Student: Which surface of the target does this binder cover? The target is an N-acetyltransferase domain-containing protein, with the sequence MSLTFTLDPAVTPALRDGILGLWADVSNAGGSVGFVPPVTAEDIRPELVKHLVGMAEGRTRLLVGHDASGAVAATAFFSFNTHRLMKHWAWLYTVMVHPRHQGRGYGRDLLAAAEEAARRFDGIEAIRLTCRGGNGLERFYGSSGYKEVGRVPGAIRVAPGDDRDDVFMLLPLG
The binder is a 75-residue minibinder, and its starting sequence is QNEEEKEIKFYLEVIGIVLEFLLEAKRNGNEKAVEQLKILLKSIVKELAKKSGYKELYDKLLEAVEEFLEKLDKQ

Predicted structure:
């Protein structure tokens, strides 16, 4: 089974609920997507609004993966830079695959779809992201062509006495 | 012109979504979400007013938002 990816789908109530449900489930399963568990979809709504504002301003693009049942199973958001000297690359963030779909290659498929979408963005020559070191994310992104270009040691405190590196990854599109 | 109209339309859709989320958060007693969404709502209205260039629209939208928030606080 494979996911169907859509760039900038219409923001319907079903899409909003699907994204919020996915985000809550990923967060509660320990994913590094901006929340400390436990969290509800309602707690996440303000953060979704920030993304929707970015989309309204033309600064944000949304990639959604649907499974065979039509449920939202994956997301990635692009953030374009407003600084005139940095318009040649974009951030990728809120990269999520539903926990029930892990181990099926869907993360790789999501990153491939994101790369394809980004190659069609005007003027974008690279994708950048940060991830938490030590949980296999460096290898996950690396298997899709991202290269580590730096890290800040111990920049992310996930618990007392447990500091993780903030790892910077880059995918050149040229 | 057509791109500006699409941007304004989507801003209005986002305002509607925030209002829906605010009502639900208030009904559920989620004070943190209510506070965050109020701040976002005011910011969105301010940005829409700047993009539209209409002072009367900004004043009317701000007034309507303040009335909505007052009614929300009384519930």
């Amino acid at each position: 089974m494979s996911l169907t990816f859509t760039l900038d789908p219409a923001v319907t109530p079903a899409l909003r609920d699907g994204i919020l449900g996915l985000w809550a489930d990923v967060s509660n399963a320990g994913g590094s997507v901006g929340f400390v568990p436990p969290v509800t979809a309602e707690d996440i709504r303000p953060e979704l609004v920030k993304h929707l504002v970015g989309m309204a301003e033309g600064r944000t693009r949304l990639l959604v993966g649907h499974d065979a049942s039509g449920a939202v199973a994956a997301t990635a958001f692009f953030s374009f830079n407003t600084h005139r000297l940095m318009k040649h690359w974009a951030w990728l963030y809120t990269v999520m695959v539903h926990p029930r779909h892990q181990g099926r290659g869907y993360g790789r498929d999501l990153l491939a779809a994101a790369e394809e979408a980004a190659r069609r963005f005007d003027g974008i020559e690279a994708i950048r992201l940060t991830c938490r070191g030590g949980n296999g994310l460096e290898r996950f992104y690396g298997s899709s062509g991202y290269k580590e270009v730096g890290r800040v040691p111990g920049a992310i405190r996930v618990a007392p006495g447990d500091d993780r590196d903030d790892v910077f990854m880059l995918l050149p599109l040229g | 012109q057509n791109e500006e109209e699409k941007e304004i339309k989507f801003y209005l859709e986002v305002i509607g979504i925030v209002l829906e989320f605010l009502l639900e958060a208030k009904r559920n007693g989620n004070e943190k979400a209510v506070e965050q969404l109020k701040i976002l709502l005011k910011s969105i209205v301010k940005e829409l007013a700047k993009k539209s260039g209409y002072k009367e629209l900004y004043d009317k939208l701000l007034e309507a938002v303040e009335e909505f928030l007052e009614k929300l606080d009384k519930q």

Tutor: It covers a mostly helical patch with a greasy middle, formed by the target's Leu52, Val49, Val53, Pro46, Met55 and Ala56, with Val11 at one edge. Charges surround it: Arg16, Arg45 and Lys50 are positive, Glu42, Asp43 and Glu57 negative. The binder lays helix 1 and helix 2 across this patch. Every structure and ranking we discuss comes from computation; nobody has measured binding here.

Student: Start in helix 1, where the binder's Val14 rests on the target's Leu52. What does valine 14 to lysine do?

Tutor: The mutant ranks far worse in the prediction, so the starting design remains the running best. The model no longer finds a placement it trusts, so there are no new contacts to read. Probably a charged side chain suits greasy Leu52 poorly.

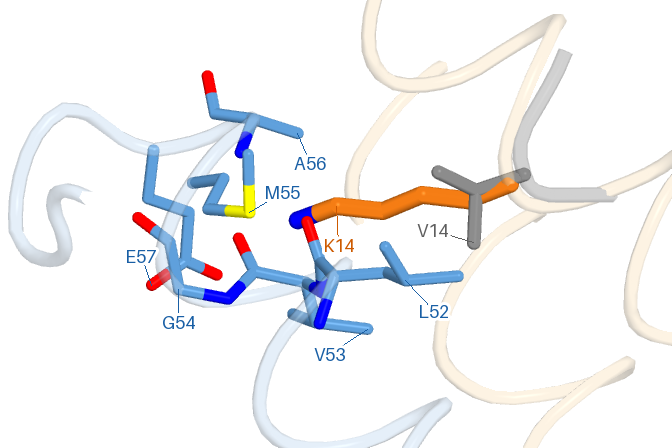
Valine 14 to lysine, laid onto the earlier pose, with the old side chain gray, the new one orange and the target's Leu52, Val53, Gly54, Met55, Ala56 and Glu57 blue. The close-ups each come from a single predicted structure, whose polar contacts are dashed; the description keeps to bonds found in a majority of the models.

Student: Now helix 2. The binder's Leu40 touches the target's Pro46, Val49 and Lys50. What about leucine 40 to glutamine?

Tutor: Predicted affinity is essentially unchanged, and the running best stays as it is. Gln40 still touches Pro46 and Val49, and its side chain hydrogen-bonds to the backbone of Pro46. That bond may make up for the lost greasy contact.

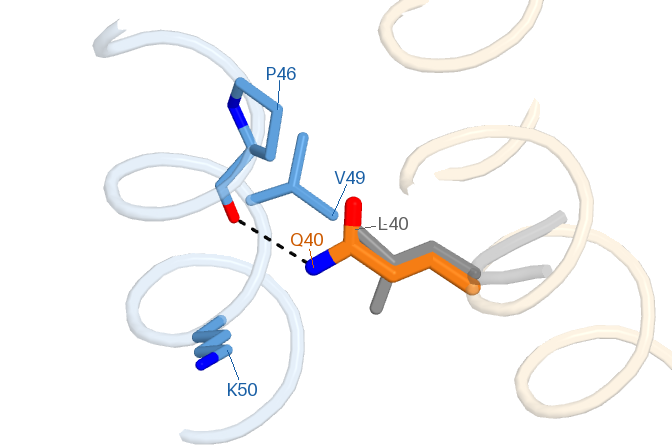
Leucine 40 to glutamine, beside the target's Pro46, Val49 and Lys50.

Student: Suppose the same leucine 40 goes to glutamate, together with glutamate 13 to lysine and aspartate 59 to glutamate. Neither Glu13 nor Asp59 has a steady contact with the target.

Tutor: That mutant ranks worse in silico and is not carried forward. Lys13 gains a hydrogen bond to the backbone of the target's Val11, Glu40 keeps Val49 and Lys50 but not Pro46, and Glu59 still touches nothing. A charge at 40 may sit less well beside Val49 than a neutral side chain, though the three changes can't be separated.

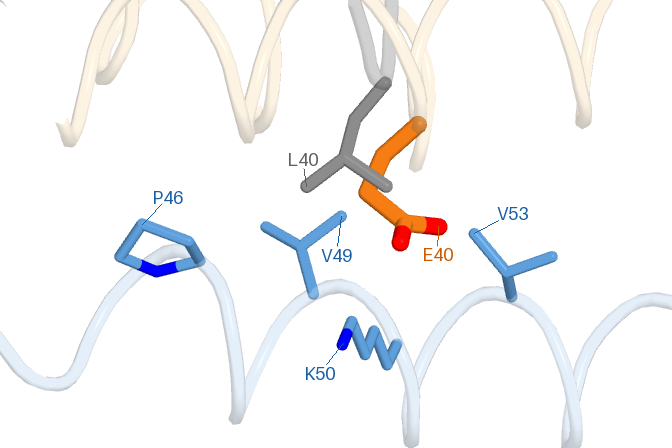
Leucine 40 to glutamate, with the target's Pro46, Val49, Lys50 and Val53.

Student: The binder's Lys51, also in helix 2, only grazes the target's Glu57. What happens with lysine 51 to arginine?

Tutor: It comes out level with the running best, which is kept. Arg51 does rest against Glu57 and forms a salt bridge with it. Since the positive charge was already there, the swap may add little overall.

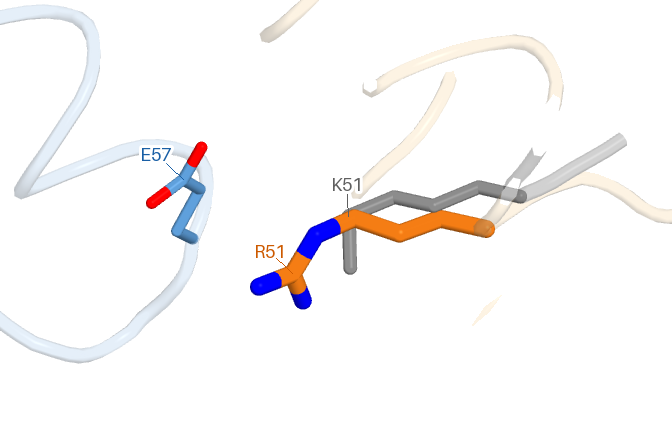
Lysine 51 to arginine, near the target's Glu57.

Student: Next come three changes together: glutamate 20 to methionine, phenylalanine 21 to leucine and glutamate 47 to threonine. In the binder, Glu20 pairs with the target's Arg16, Phe21 covers Arg45 and Val49, and Glu47 sits near the like-charged Glu57.

Tutor: The mutant falls far behind in the prediction, and the running best stands. No trustworthy placement emerges. Losing the negative partner for Arg16 is one plausible cause, but the trial can't say which change matters.

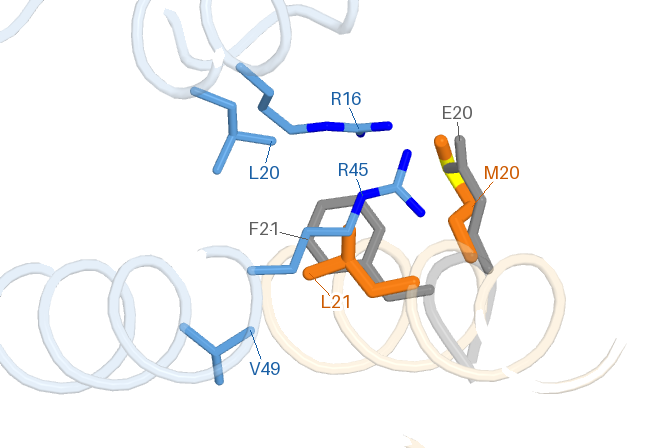
Phenylalanine 21 to leucine and glutamate 20 to methionine, laid onto the earlier pose, with the target's Arg16, Leu20, Arg45 and Val49.

Student: And tyrosine 11 to leucine, phenylalanine 21 to glutamate and alanine 25 to tyrosine? The binder's Tyr11 touches the target's Ala56 and Glu57 and hydrogen-bonds to Glu57; Phe21 is on Arg45 and Val49; Ala25 is only just within reach of Glu42.

Tutor: This combination is expected to reduce affinity strongly, so it is dropped. Again the model can't place the binder with confidence. Leucine can't make tyrosine's side-chain hydrogen bond, which may contribute, but the blame is shared among three changes.

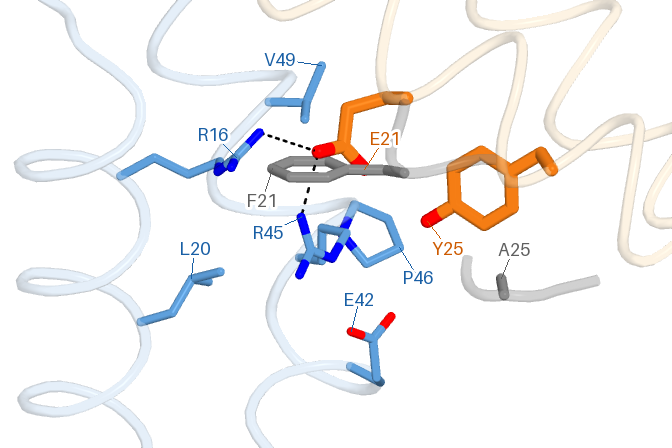
Phenylalanine 21 to glutamate and alanine 25 to tyrosine, with the target's Arg16, Leu20, Glu42, Arg45, Pro46 and Val49.

Student: Back to a single change in helix 2, glutamine 36 to arginine. Gln36 lies against the target's Pro46.

Tutor: The mutant underperforms the running best in silico, and the glutamine stays. Arg36 keeps Pro46 and gains a salt bridge with the target's Glu47, but it also comes close to the target's Lys50. Repulsion between those two positive charges may outweigh the gain.

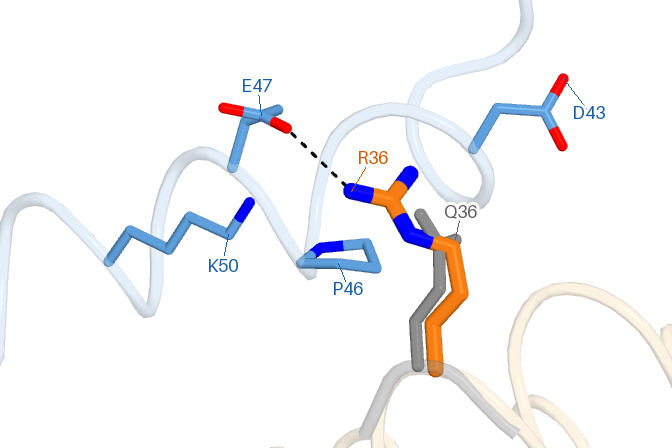
Glutamine 36 to arginine, with the target's Asp43, Pro46, Glu47 and Lys50.

Student: What of tyrosine 11 to phenylalanine, valine 18 to arginine and glutamate 24 to serine? Tyr11 has the contacts you described, Val18 touches the target's Val49, and Glu24 forms a salt bridge with the target's Arg45.

Tutor: Predicted affinity decreases sharply, leaving the running best in place. No reliable pose is found. Serine has no charge to offer Arg45, a likely handicap, yet either of the other changes could be just as responsible.

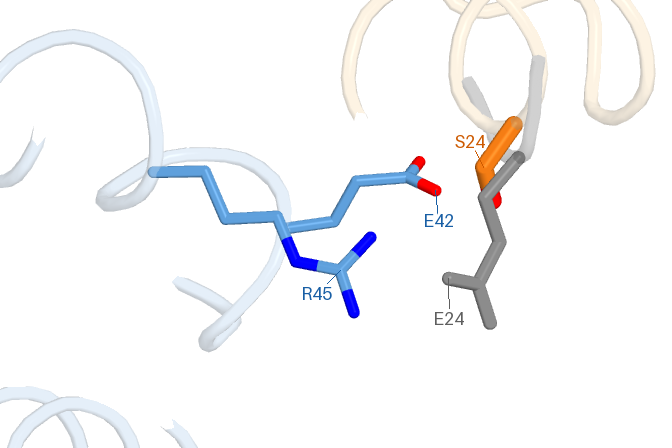
Glutamate 24 to serine, laid onto the earlier pose, with the target's Glu42 and Arg45.

Student: Consider gentler swaps: phenylalanine 10 to isoleucine, phenylalanine 21 to tryptophan and glutamate 24 to aspartate. Phe10 covers the target's Val11, Met55 and Ala56, while Phe21 and Glu24 both meet Arg45.

Tutor: They come out far behind in the prediction, and none is kept. The placement is lost here too. Each swap preserves the broad character of its side chain, so the difference may lie in size or shape; which position suffers most is unknown.

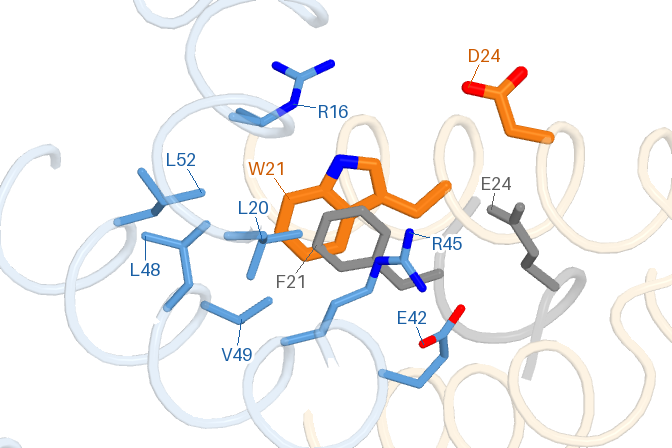
Phenylalanine 21 to tryptophan and glutamate 24 to aspartate, with the target's Arg16, Leu20, Glu42, Arg45, Leu48, Val49 and Leu52.

Student: The binder's Ser43, in helix 2, has no steady contact with the target. What does serine 43 to arginine do?

Tutor: It ranks better in silico and becomes the running best. Arg43 lies along the target's Val53 and forms a salt bridge with Glu57, despite having the like-charged Arg59 nearby. Leu37 also reaches Val49 and the binder's Glu47 now touches Glu57, while Asn30 loses its hydrogen bond to Glu42. The new pairing of opposite charges is the likeliest source of the gain.

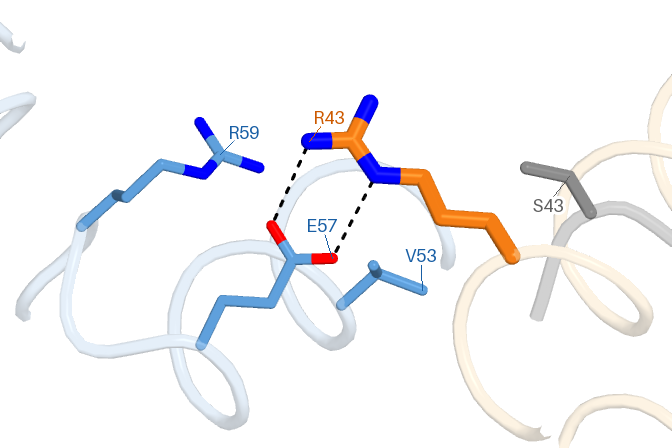
Serine 43 to arginine, with the target's Val53, Glu57 and Arg59.

Student: On that design, try phenylalanine 10 to tryptophan, tyrosine 11 to tryptophan, asparagine 28 to proline and isoleucine 44 to valine. Phe10 still covers Val11, Met55 and Ala56; Tyr11 touches Ala56 and hydrogen-bonds to its backbone; Asn28 touches and hydrogen-bonds to the target's Glu42; Ile44 rests on Val53.

Tutor: The mutant underperforms by a wide margin in silico, so the arginine 43 design remains the running best. Trp10 keeps all three of its neighbors, and Trp11 touches Val53, Ala56 and Glu57. But Pro28 touches nothing, Val44 hardly reaches Val53, and Val14, Arg43 and Glu47 each lose a contact, though Ala33 gains Pro46. The larger tryptophans may disturb the fit around them, but the four effects can't be untangled.

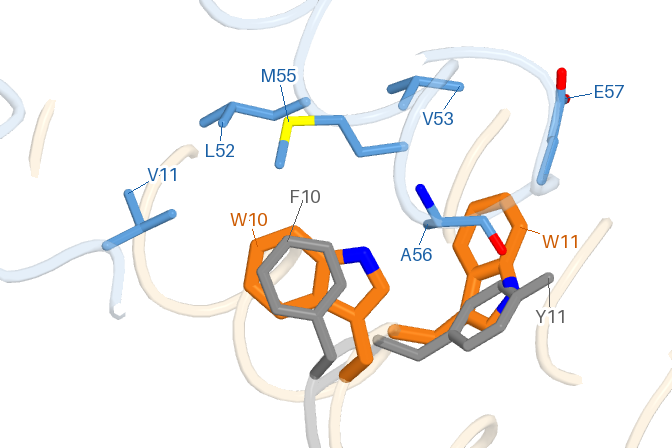
Phenylalanine 10 and tyrosine 11 to tryptophan, with the target's Val11, Leu52, Val53, Met55, Ala56 and Glu57.

Student: Now glutamate 7 to arginine, leucine 40 to glutamine, isoleucine 44 to alanine and glutamate 47 to serine. Glu7 has no steady contact, Leu40 touches Val49 and Lys50, Ile44 touches Val53, and the binder's Glu47 crowds the target's Glu57.

Tutor: This set outperforms in silico and becomes the new running best. Arg7 just reaches Ala56, while Gln40, Ala44 and Ser47 keep their predecessors' neighbors. Lys51 also comes to touch Glu57. Removing the negative charge at 47 may ease repulsion with Glu57, but no single change can claim the credit.

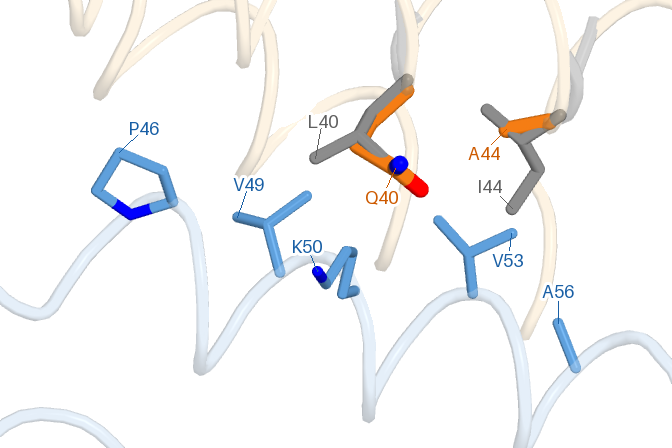
Leucine 40 to glutamine and isoleucine 44 to alanine, with the target's Pro46, Val49, Lys50, Val53 and Ala56.

Student: From there, what about glutamate 24 to aspartate, alanine 25 to leucine and glutamine 40 to glutamate? Glu24 pairs with Arg45, Ala25 is at the fringe near Glu42, and Gln40 touches Val49 and Lys50.

Tutor: The mutant ranks far worse, and the running best is unchanged. The model has no dependable placement to offer. Aspartate's shorter side chain may serve Arg45 less well, but the trial doesn't single it out.

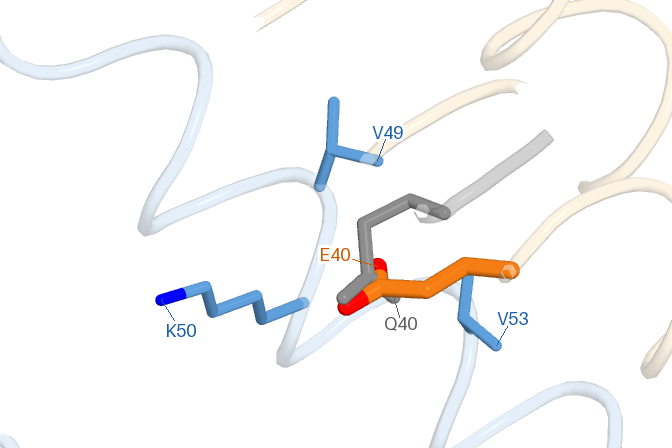
Glutamine 40 to glutamate, with the target's Val49, Lys50 and Val53.

Student: And three changes away from the target: glutamate 4 to aspartate, leucine 19 to methionine and glutamate 67 to lysine? None of the old residues has a steady contact.

Tutor: Together they come out ahead in the prediction, and they are carried forward. The new residues don't touch the target steadily either, so the contacts don't explain the gain.

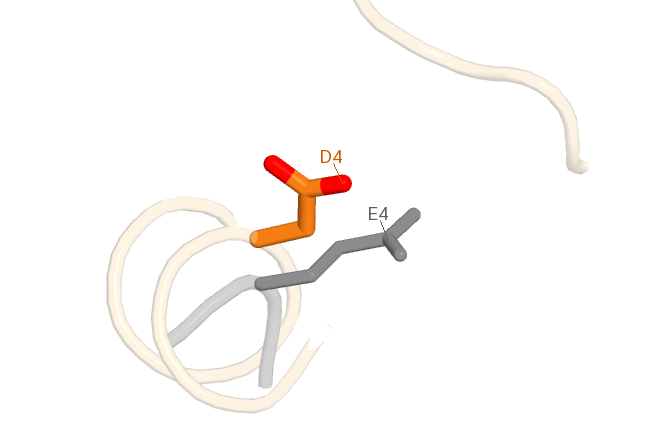
Glutamate 4 to aspartate, with no target residue close enough to be drawn.

Student: Then phenylalanine 10 to asparagine, glutamate 20 to arginine, glutamate 24 to alanine and serine 47 to glycine. Phe10 covers Val11, Met55 and Ala56, the two glutamates pair with Arg16 and Arg45, and Ser47 touches and hydrogen-bonds to Glu57.

Tutor: This mutant is expected to have much reduced affinity, and it is set aside. Asn10 hardly meets Ala56, Ala24 only skims Glu42 and Arg45, Arg20 and Gly47 have no steady contact, and Ala44 loses Val53. Giving up greasy contact and both salt bridges at once is a likely cause, though the shares are unknown.

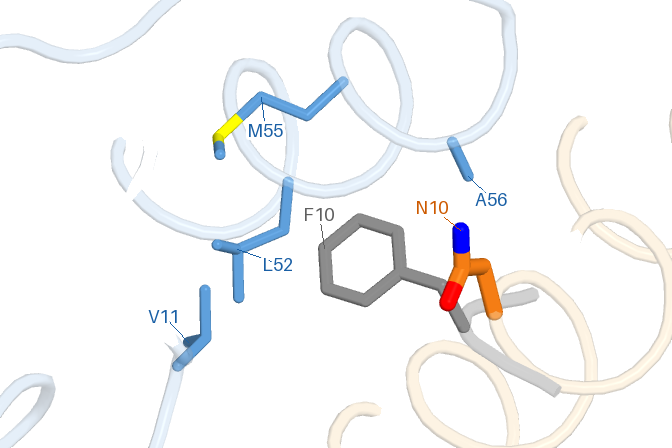
Phenylalanine 10 to asparagine, with the target's Val11, Leu52, Met55 and Ala56.

Student: So which design is the overall best?

Tutor: It is the one carrying aspartate 4, arginine 7, methionine 19, glutamine 40, arginine 43, alanine 44, serine 47 and lysine 67. It ranks far better than the start in the prediction, with a confident predicted interface. Its sequence is QNEDEKRIKFYLEVIGIVMEFLLEAKRNGNEKAVEQLKIQLKRAVKSLAKKSGYKELYDKLLEAVEKFLEKLDKQ

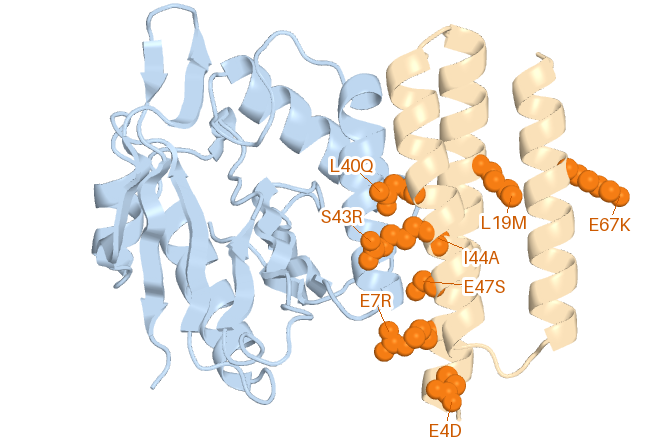
The whole final complex, target pale blue and binder pale orange, with the side chains that differ from the start as orange spheres.

Student: What does this target want from a binder, then?

Tutor: The predictions favor a greasy stripe on helix 1: Phe10 over Val11, Met55 and Ala56, Val14 and Ile17 on Leu52, and Val18 and Phe21 on Val49. A lysine at 14 is clearly disfavored on its own; replacements at 10, 18 and 21 fail only in company, and Ile17 is untested. Tyr11 also looks worth keeping, with the same caution.

Beside the stripe, glutamates at 20 and 24 answer Arg16 and Arg45. Every mutant that alters either one ranks far worse, even with aspartate at 24, but always alongside other changes. Asn28 offers Glu42 a hydrogen bond, and its only replacement, proline, also comes in a losing group.

On helix 2, arginine at 43 is the best-supported gain, pairing with Glu57. Position 40 accepts leucine or glutamine, while glutamate appears only in losing groups. Near Lys50, avoid a positive charge at 36. Small side chains at 44 and 47, alanine and serine, belong to a winning set, and arginine at 51 changes little. The gain from positions 4, 19 and 67 remains a reminder that contacts don't explain everything.